# A nanobody against an Anaerococcus helix-turn-helix regulator

A helical tyrosine, with an aromatic ring to pack against and a hydroxyl for hydrogen bonding, marks this site on a helix-turn-helix transcriptional regulator from Anaerococcus. The binder is a nanobody. Every structure and binding outcome here is a computer prediction, with nothing measured.

Target: MKEGRFKGVVVIEKVNKRLGNKLRRLRENNGKTQKSLSELFGISVSAISMYETGYRVPSDDIKKKYAAYFNVPVGDIFFAD

Starting binder: DVQLVESGGGLVQPGGSLRLSCAASGDIFGVTVYGWYRQAPGKQRELVATIFNGGPTGYADSVKGRFTISRDNAKNTVYLQMNSLRPEDTAVYYCNAIRGSRYRPSIDYWGQGTLVTVSS

A model of the two together, with the target as the first chain:
Amino acid sequence: MKEGRFKGVVVIEKVNKRLGNKLRRLRENNGKTQKSLSELFGISVSAISMYETGYRVPSDDIKKKYAAYFNVPVGDIFFAD
Amino acid sequence: DVQLVESGGGLVQPGGSLRLSCAASGDIFGVTVYGWYRQAPGKQRELVATIFNGGPTGYADSVKGRFTISRDNAKNTVYLQMNSLRPEDTAVYYCNAIRGSRYRPSIDYWGQGTLVTVSS
């Protein structure tokens, strides 16, 4: 039995958690804390934490900040596997 | 290597305005974020504003609505427009450039600072 049929919930959660882990690794590899990155982006530390745990996907404006800061195309971070 | 030179500081009355400039030169094409920081006597250096490649900006809560960061790519210059200045804005203002990277720690570059004094 494949879980793909009700994957709307499971796939979204896996994509969010996989995206969250990718964002966490980008930050950690760059040597920034959640606090310092939140200050650079002008947002709360809790927002960064929610992105990295996968509970929330960044808005388009915040996606642009991630892409610009880490010098990676936005699609490579947010829309590619 | 990146060189940053600030200018535009000075003495200004409360409620006044100043525009700071930061001229960037050297190996600047890898810079991903420019920022303004400030340090008042006896205090820690604090972030004031950032501007990212592509235009997004960020601000400290203490300056939102009063300060505006911008850049002129043709002149490789970053600006901080400071309006409605208060005595607590008195500080040395530093330009910062960050070379961000996907796979390794970022590299920060700093200017020499320019003094802003807000006093009657």
């Amino acid at each position: 039995m494949k879980e793909g049929r009700f994957k709307g919930v499971v796939v979204i959660e896996k994509v969010n958690k996989r995206l969250g882990n990718k964002l966490r690794r980008l930050r950690e590899n760059n040597g920034k804390t959640q606090k310092s990155l939140s200050e650079l982006f002008g947002i709360s530390v809790s927002a960064i934490s929610m992105y990295e745990t996968g509970y929330r996907v960044p808005s388009d404006d915040i996606k642009k900040k991630y892409a610009a800061y880490f010098n990676v195309p936005v699609g490579d971070i947010f829309f590619a596997d | 290597d990146v060189q940053l030179v600030e200018s535009g500081g000075g003495l200004v009355q409360p409620g006044g305005s100043l525009r700071l400039s930061c001229a960037a030169s050297g190996d600047i094409f890898g810079v991903t974020v420019y920022g303004w920081y400030r340090q008042a006597p006896g205090k820690q250096r604090e972030l004031v504003a950032t501007i990212f490649n592509g235009g997004p900006t960020g601000y400290a809560d203490s300056v939102k609505g009063r300060f505006t960061i911008s850049r002129d790519n043709a002149k490789n210059t970053v600006y901080l427009q400071m309006n409605s200045l208060r005595p607590e804005d008195t500080a040395v203002y530093y330009c910062n450039a960050i070379r961000g990277s996907r796979y390794r720690p970022s590299i920060d570059y700093w200017g020499q600072g320019t003094l802003v004094t807000v006093s009657s």

Numbering is sequential along each chain. Substitutions are always in the binder, and each variant is built on and compared with the current lead, the best design so far.

## The contact loops and the target's helices

Problem. Would you expect threonine 32 to asparagine, with tyrosine 103 to serine, to loosen the binder's hold?

Solution. No, the predicted hold tightens. In CDR1, Thr32 packs on target Tyr69 and Asn71 and hydrogen bonds to the Tyr69 backbone, whereas Asn32 bonds to the target's Ala68 backbone. Position 103, in CDR3, makes no steady contact either way. Neither substitution can be credited alone, and both carry forward.

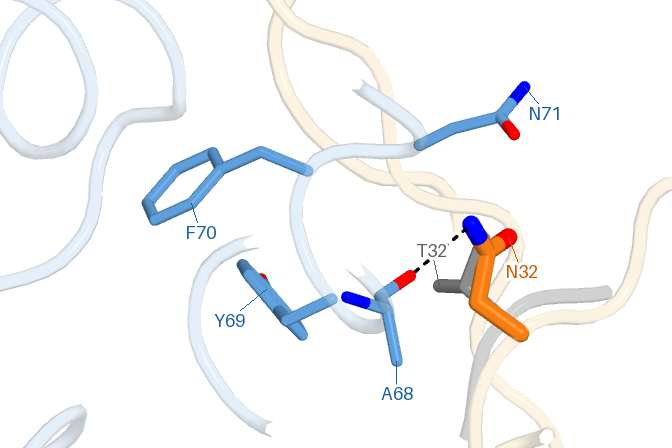
Threonine 32 to asparagine near target Ala68, Tyr69 and Asn71, with the old side chain gray, the new one orange and target residues blue. Dashes in these pictures mark polar contacts in a single prediction; the description keeps to bonds found in a majority of the models.

Problem. What does glycine 58 to serine, in CDR2, do to predicted affinity?

Solution. It raises it greatly. Gly58 only grazes target Phe41, Gly42 and Lys65, while Ser58 hydrogen bonds to the target's Leu40 backbone, which binder Thr50 releases. Binder Asn32 gains contacts with target Ala68 and Asn71, and binder Pro56 with target Asp61. A small hydroxyl group plausibly anchors this edge and settles its neighbors. Ser58 joins the current lead.

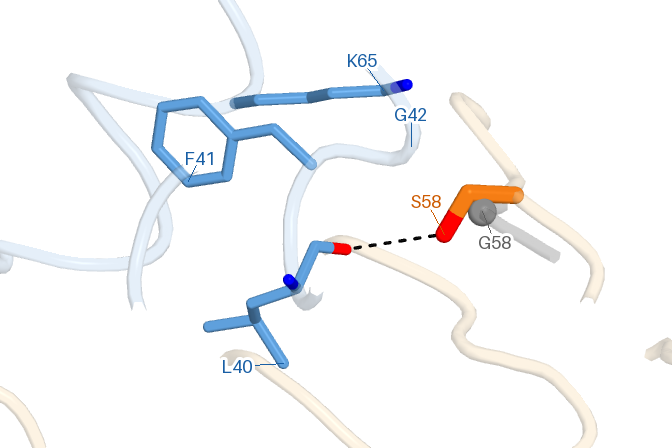
Glycine 58 to serine near target Leu40, Phe41, Gly42 and Lys65.

Problem. Is the interaction likely to be reinforced by proline 56 to leucine, in CDR2?

Solution. No, it is likely undermined. Pro56 packs on target Asp61, Lys64 and Lys65, but Leu56 keeps only the lysines. Binder Asn32 also loses target Ala68 and Asn71. Proline's ring restricts the backbone, so removing it may shift the whole pose.

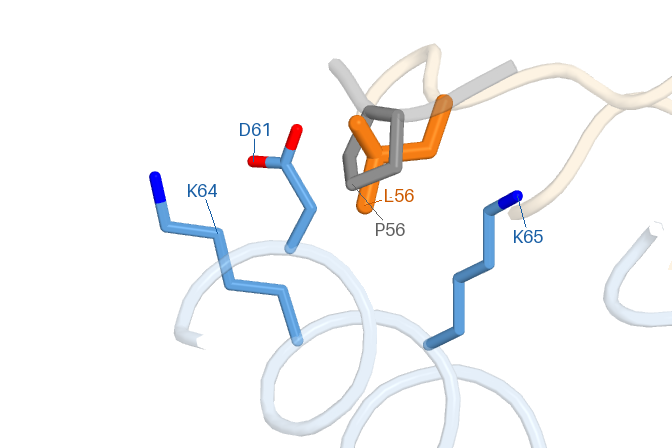
Proline 56 to leucine near target Asp61, Lys64 and Lys65.

Problem. What binding outcome is expected from asparagine 53 to proline, with serine 101 to arginine?

Solution. Binding is likely much impaired. In CDR2, Pro53 packs on target Ala68, which Asn53 only brushes. In CDR3, Arg101 lacks the backbone hydrogen bond from Ser101 to target Asn30. Binder Asn32 and Pro56 lose contacts too. The new proline may distort CDR2, though the pairing leaves the cause open.

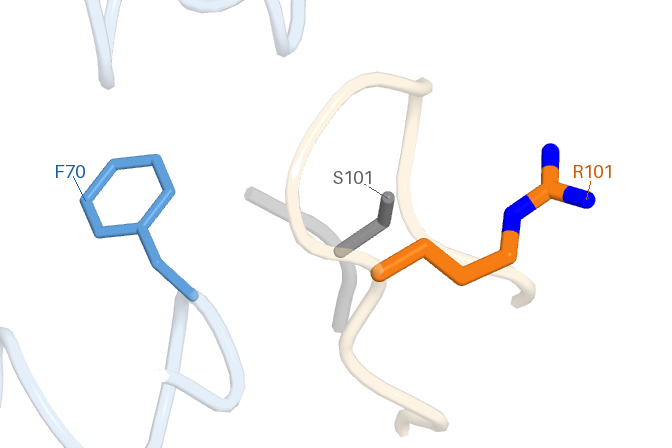
Serine 101 to arginine near target Phe70.

## CDR2 beside Phe41 and Lys65

Problem. Would you expect proline 56 to threonine to loosen the hold?

Solution. Yes, it is predicted to loosen sharply. Thr56 packs only on target Lys65, giving up Asp61 and Lys64, and binder Asn32 again leaves target Ala68 and Asn71. A small polar side chain apparently cannot stand in for the ring.

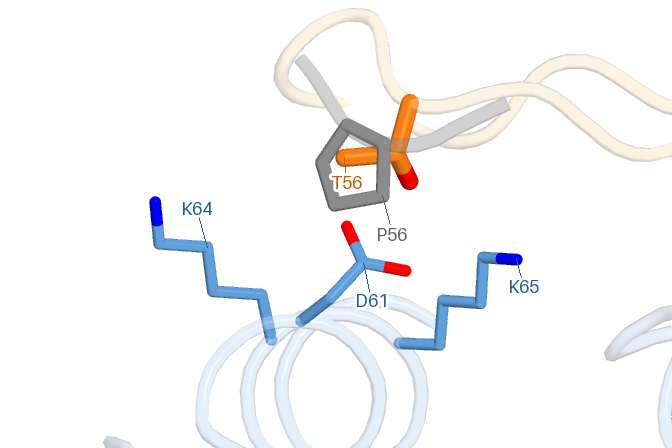
Proline 56 to threonine near target Asp61, Lys64 and Lys65.

Problem. What does phenylalanine 52 to tyrosine, with isoleucine 98 to valine, do to predicted affinity?

Solution. It lowers it greatly. Phe52, in CDR2, packs on target Leu40, Phe41, Lys65 and Ala68. Tyr52 trades the Leu40 packing for a hydrogen bond to that residue's backbone. In CDR3, the shorter Val98 keeps target Tyr69 but also loses Leu40. Reduced hydrophobic cover of Leu40 is a possible cause.

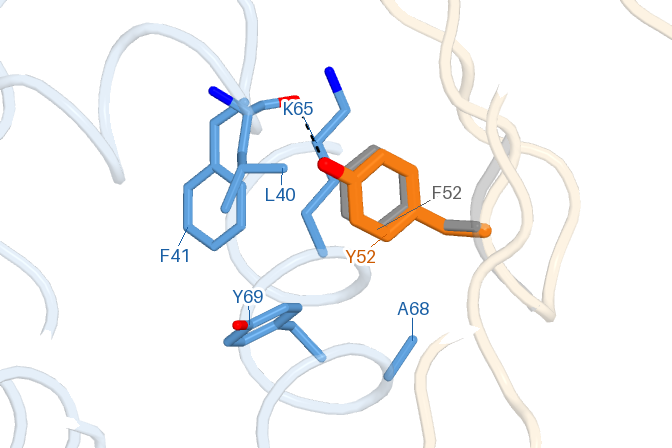
Phenylalanine 52 to tyrosine near target Leu40, Phe41, Lys65, Ala68 and Tyr69.

Problem. Is proline 56 to valine likely to reinforce the interaction?

Solution. No, it likely undermines it badly. Val56 keeps target Lys64 and Lys65 but misses Asp61. Binder Phe52 comes off target Leu40, and binder Asn32 shifts to target Tyr69. Valine is close to proline in size, suggesting that bulk alone is insufficient.

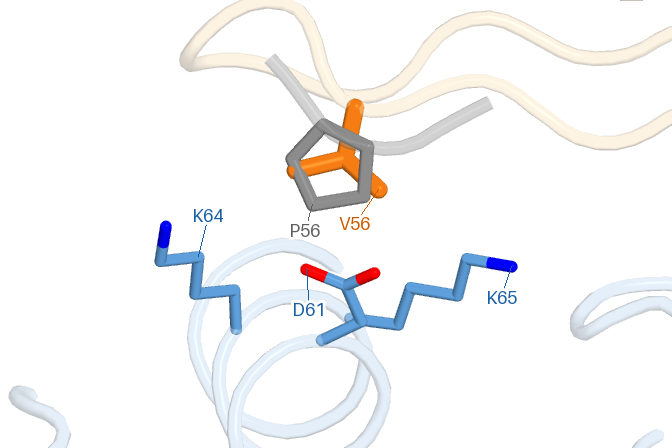
Proline 56 to valine near target Asp61, Lys64 and Lys65.

Problem. How is phenylalanine 52 to tyrosine, with proline 105 to valine, expected to compare with the current lead?

Solution. It likely binds far less well. Tyr52 again swaps packing on target Leu40 for a backbone hydrogen bond, while CDR3 position 105 only skims target Asn29 and Asn30 before and after. Tyr52 is common to both such variants, hinting that its hydroxyl is costly in this nonpolar spot, though it is never tested alone.

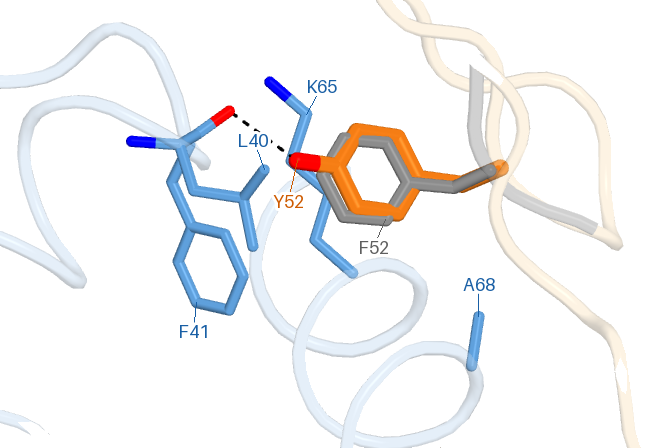
Phenylalanine 52 to tyrosine near target Leu40, Phe41, Lys65 and Ala68.

Problem. Would you expect proline 56 to isoleucine to loosen the hold?

Solution. Yes, the predicted hold is much looser. Ile56 retains the target's Lys64 and Lys65 without Asp61, and binder Asn32 and Phe52 both shift toward target Tyr69. Like threonine and valine, isoleucine branches next to the backbone, which may explain why all three fare worse than leucine.

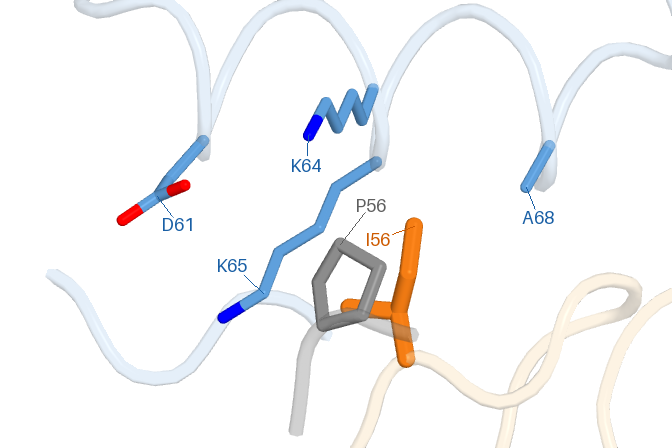
Proline 56 to isoleucine near target Asp61, Lys64, Lys65 and Ala68.

## Leu40 and the surface facing CDR3

Problem. What does threonine 50 to leucine, with serine 101 to arginine, do to predicted affinity?

Solution. It raises it. In CDR2, Thr50 hardly reaches target Leu40, whereas Leu50 packs on it, taking over from binder Phe52 and Ile98. Arg101 gives up the backbone bond to target Asn30, but binder Gly100 gains one to target Asn71. The leucine pairing is an appealing explanation, though its effect is not isolated. Both substitutions carry forward.

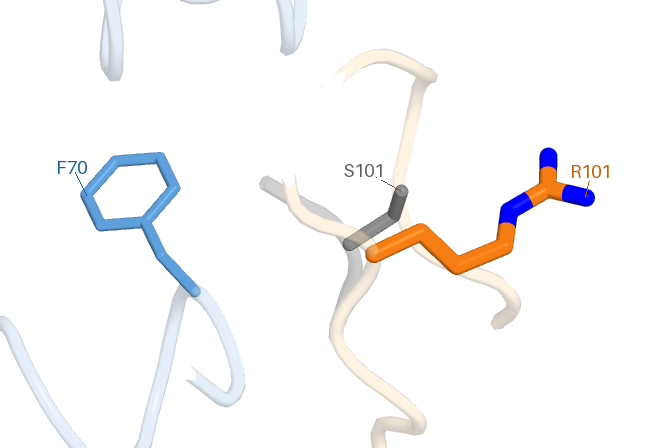
Serine 101 to arginine near target Phe70.

Problem. Is the interaction likely to be reinforced by leucine 50 to proline, with glycine 100 to serine?

Solution. No, it is likely weakened severely. Pro50 still packs on target Leu40. Ser100 bonds to the target's Tyr69 backbone in place of Gly100's link to Asn71, and binder Asn32 and Val33 lose their packing on target Ala68. Adding a proline or removing a glycine could each strain the backbone.

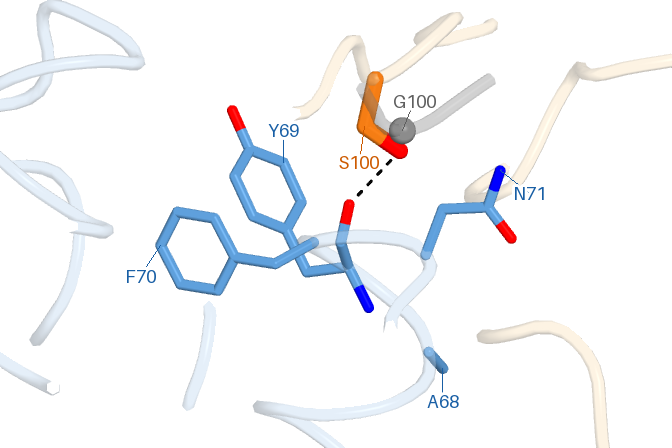
Glycine 100 to serine near target Ala68, Tyr69, Phe70 and Asn71.

Problem. What outcome is expected from proline 56 to isoleucine, with serine 106 to proline?

Solution. Binding is likely much impaired. Here Ile56 keeps target Asp61, Lys64 and Lys65, so a lost Asp61 contact cannot be the whole story. In CDR3, Pro106 replaces serine's hydrogen bond to target Tyr69 with packing on Asn30 and Tyr69, and binder Arg104 loses its backbone bond to target Asn30. Either substitution may contribute.

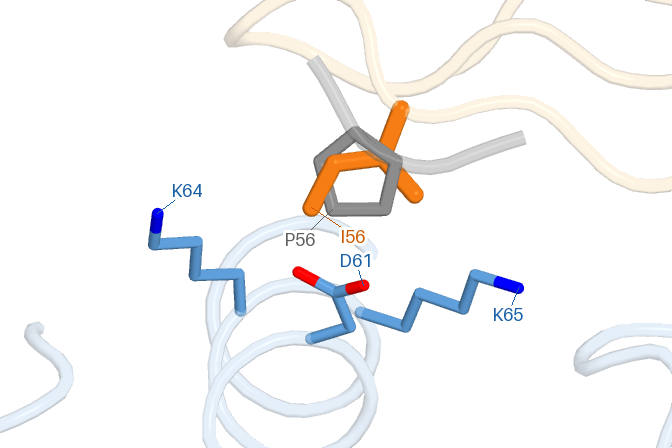
Proline 56 to isoleucine near target Asp61, Lys64 and Lys65.

## CDR1 and CDR2 around Ala68 and Phe41

Problem. Would you expect valine 31 to isoleucine, with proline 56 to isoleucine, to loosen the hold?

Solution. Yes, a large loosening is predicted. Position 31, in CDR1, has no lasting target contact with either residue. Ile56 loses target Asp61, and binder Asn32 and Val33 stop packing on target Ala68. This resembles the result for Ile56 alone.

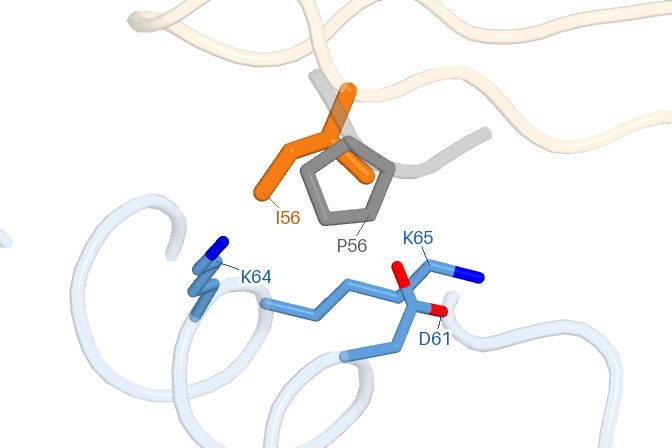
Proline 56 to isoleucine near target Asp61, Lys64 and Lys65.

Problem. What does serine 58 to threonine do to predicted affinity?

Solution. It leaves it about unchanged. Thr58 preserves serine's bond to the target's Leu40 backbone and its packing on Phe41. It adds packing on Leu40 and bonds to Lys65 and the Phe41 backbone, without evident benefit. The shared hydroxyl seems to be what matters, and Ser58 stays.

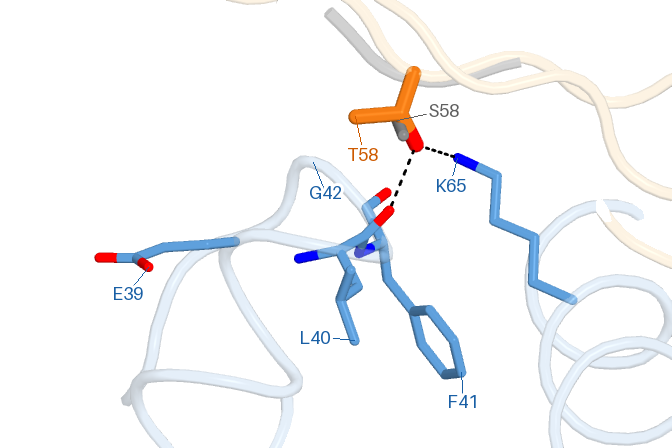
Serine 58 to threonine near target Leu40, Phe41 and Lys65.

Problem. Is asparagine 32 to arginine, with serine 58 to asparagine, likely to reinforce the interaction?

Solution. No, it likely undermines it heavily. The variant cannot be placed reliably on the target, so its contacts are unknown. In the current lead, Asn32 engages target Ala68 and Asn71, and Ser58 engages target Leu40 and Phe41. Larger side chains may not fit at one or both places.

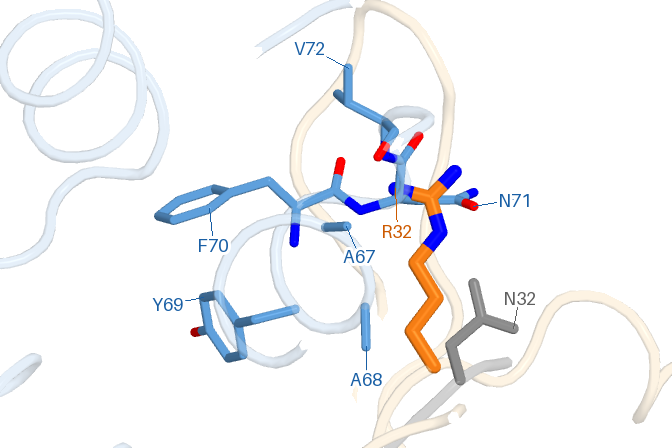
Asparagine 32 to arginine, laid onto the current lead's pose, near target Ala68, Tyr69 and Asn71.

Problem. What outcome is expected from phenylalanine 52 to histidine, with asparagine 53 to methionine?

Solution. Binding is likely far poorer, and no dependable pose emerges. Phe52 packs on target Phe41, Lys65 and Ala68, while Asn53 merely grazes target Lys64 and Ala68. Histidine's smaller, more polar ring may suit this patch badly, but Met53 could share the blame.

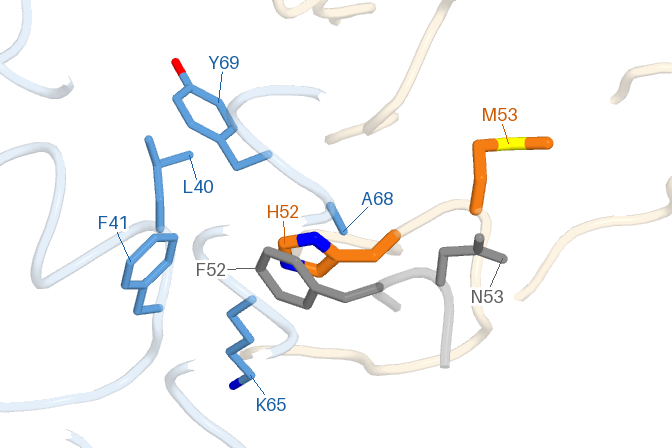
Phenylalanine 52 to histidine and asparagine 53 to methionine near target Leu40, Phe41, Lys65, Ala68 and Tyr69.

## What the target wants

The best design carries Asn32, Leu50, Ser58, Arg101 and Ser103. It is predicted to bind far better than the starting binder, with a confidently modelled interface.

Best design: DVQLVESGGGLVQPGGSLRLSCAASGDIFGVNVYGWYRQAPGKQRELVALIFNGGPTSYADSVKGRFTISRDNAKNTVYLQMNSLRPEDTAVYYCNAIRGRRSRPSIDYWGQGTLVTVSS

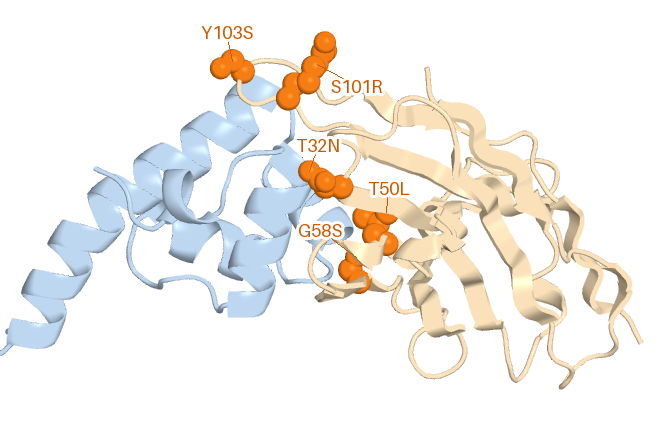
The whole complex, with the target pale blue, the binder pale orange and side chains that differ from the start as orange spheres.

The predictions favor a binder whose CDR2 has a small hydroxyl side chain at 58 to bond with the target's Leu40 backbone, and proline at 56 against target Asp61, Lys64 and Lys65. These preferences rest on single substitutions. Paired substitutions suggest nonpolar Leu50 on target Leu40, Phe52 on target Phe41, Lys65 and Ala68, and a compact amide at 32 beside target Ala68 and Asn71.

In the modelled CDR3, Ile98 and Ser106 hold target Tyr69, the Gly100 and Arg104 backbones bond to target Asn71 and Asn30 respectively, and Arg102 forms a salt bridge with target Asp76.

The predictions argue against replacing Pro56 and, less certainly, against polar rings at 52, bulkier residues at 32 or 58, and new prolines at 50, 53 or 106. Extra contacts alone do not ensure better predicted binding.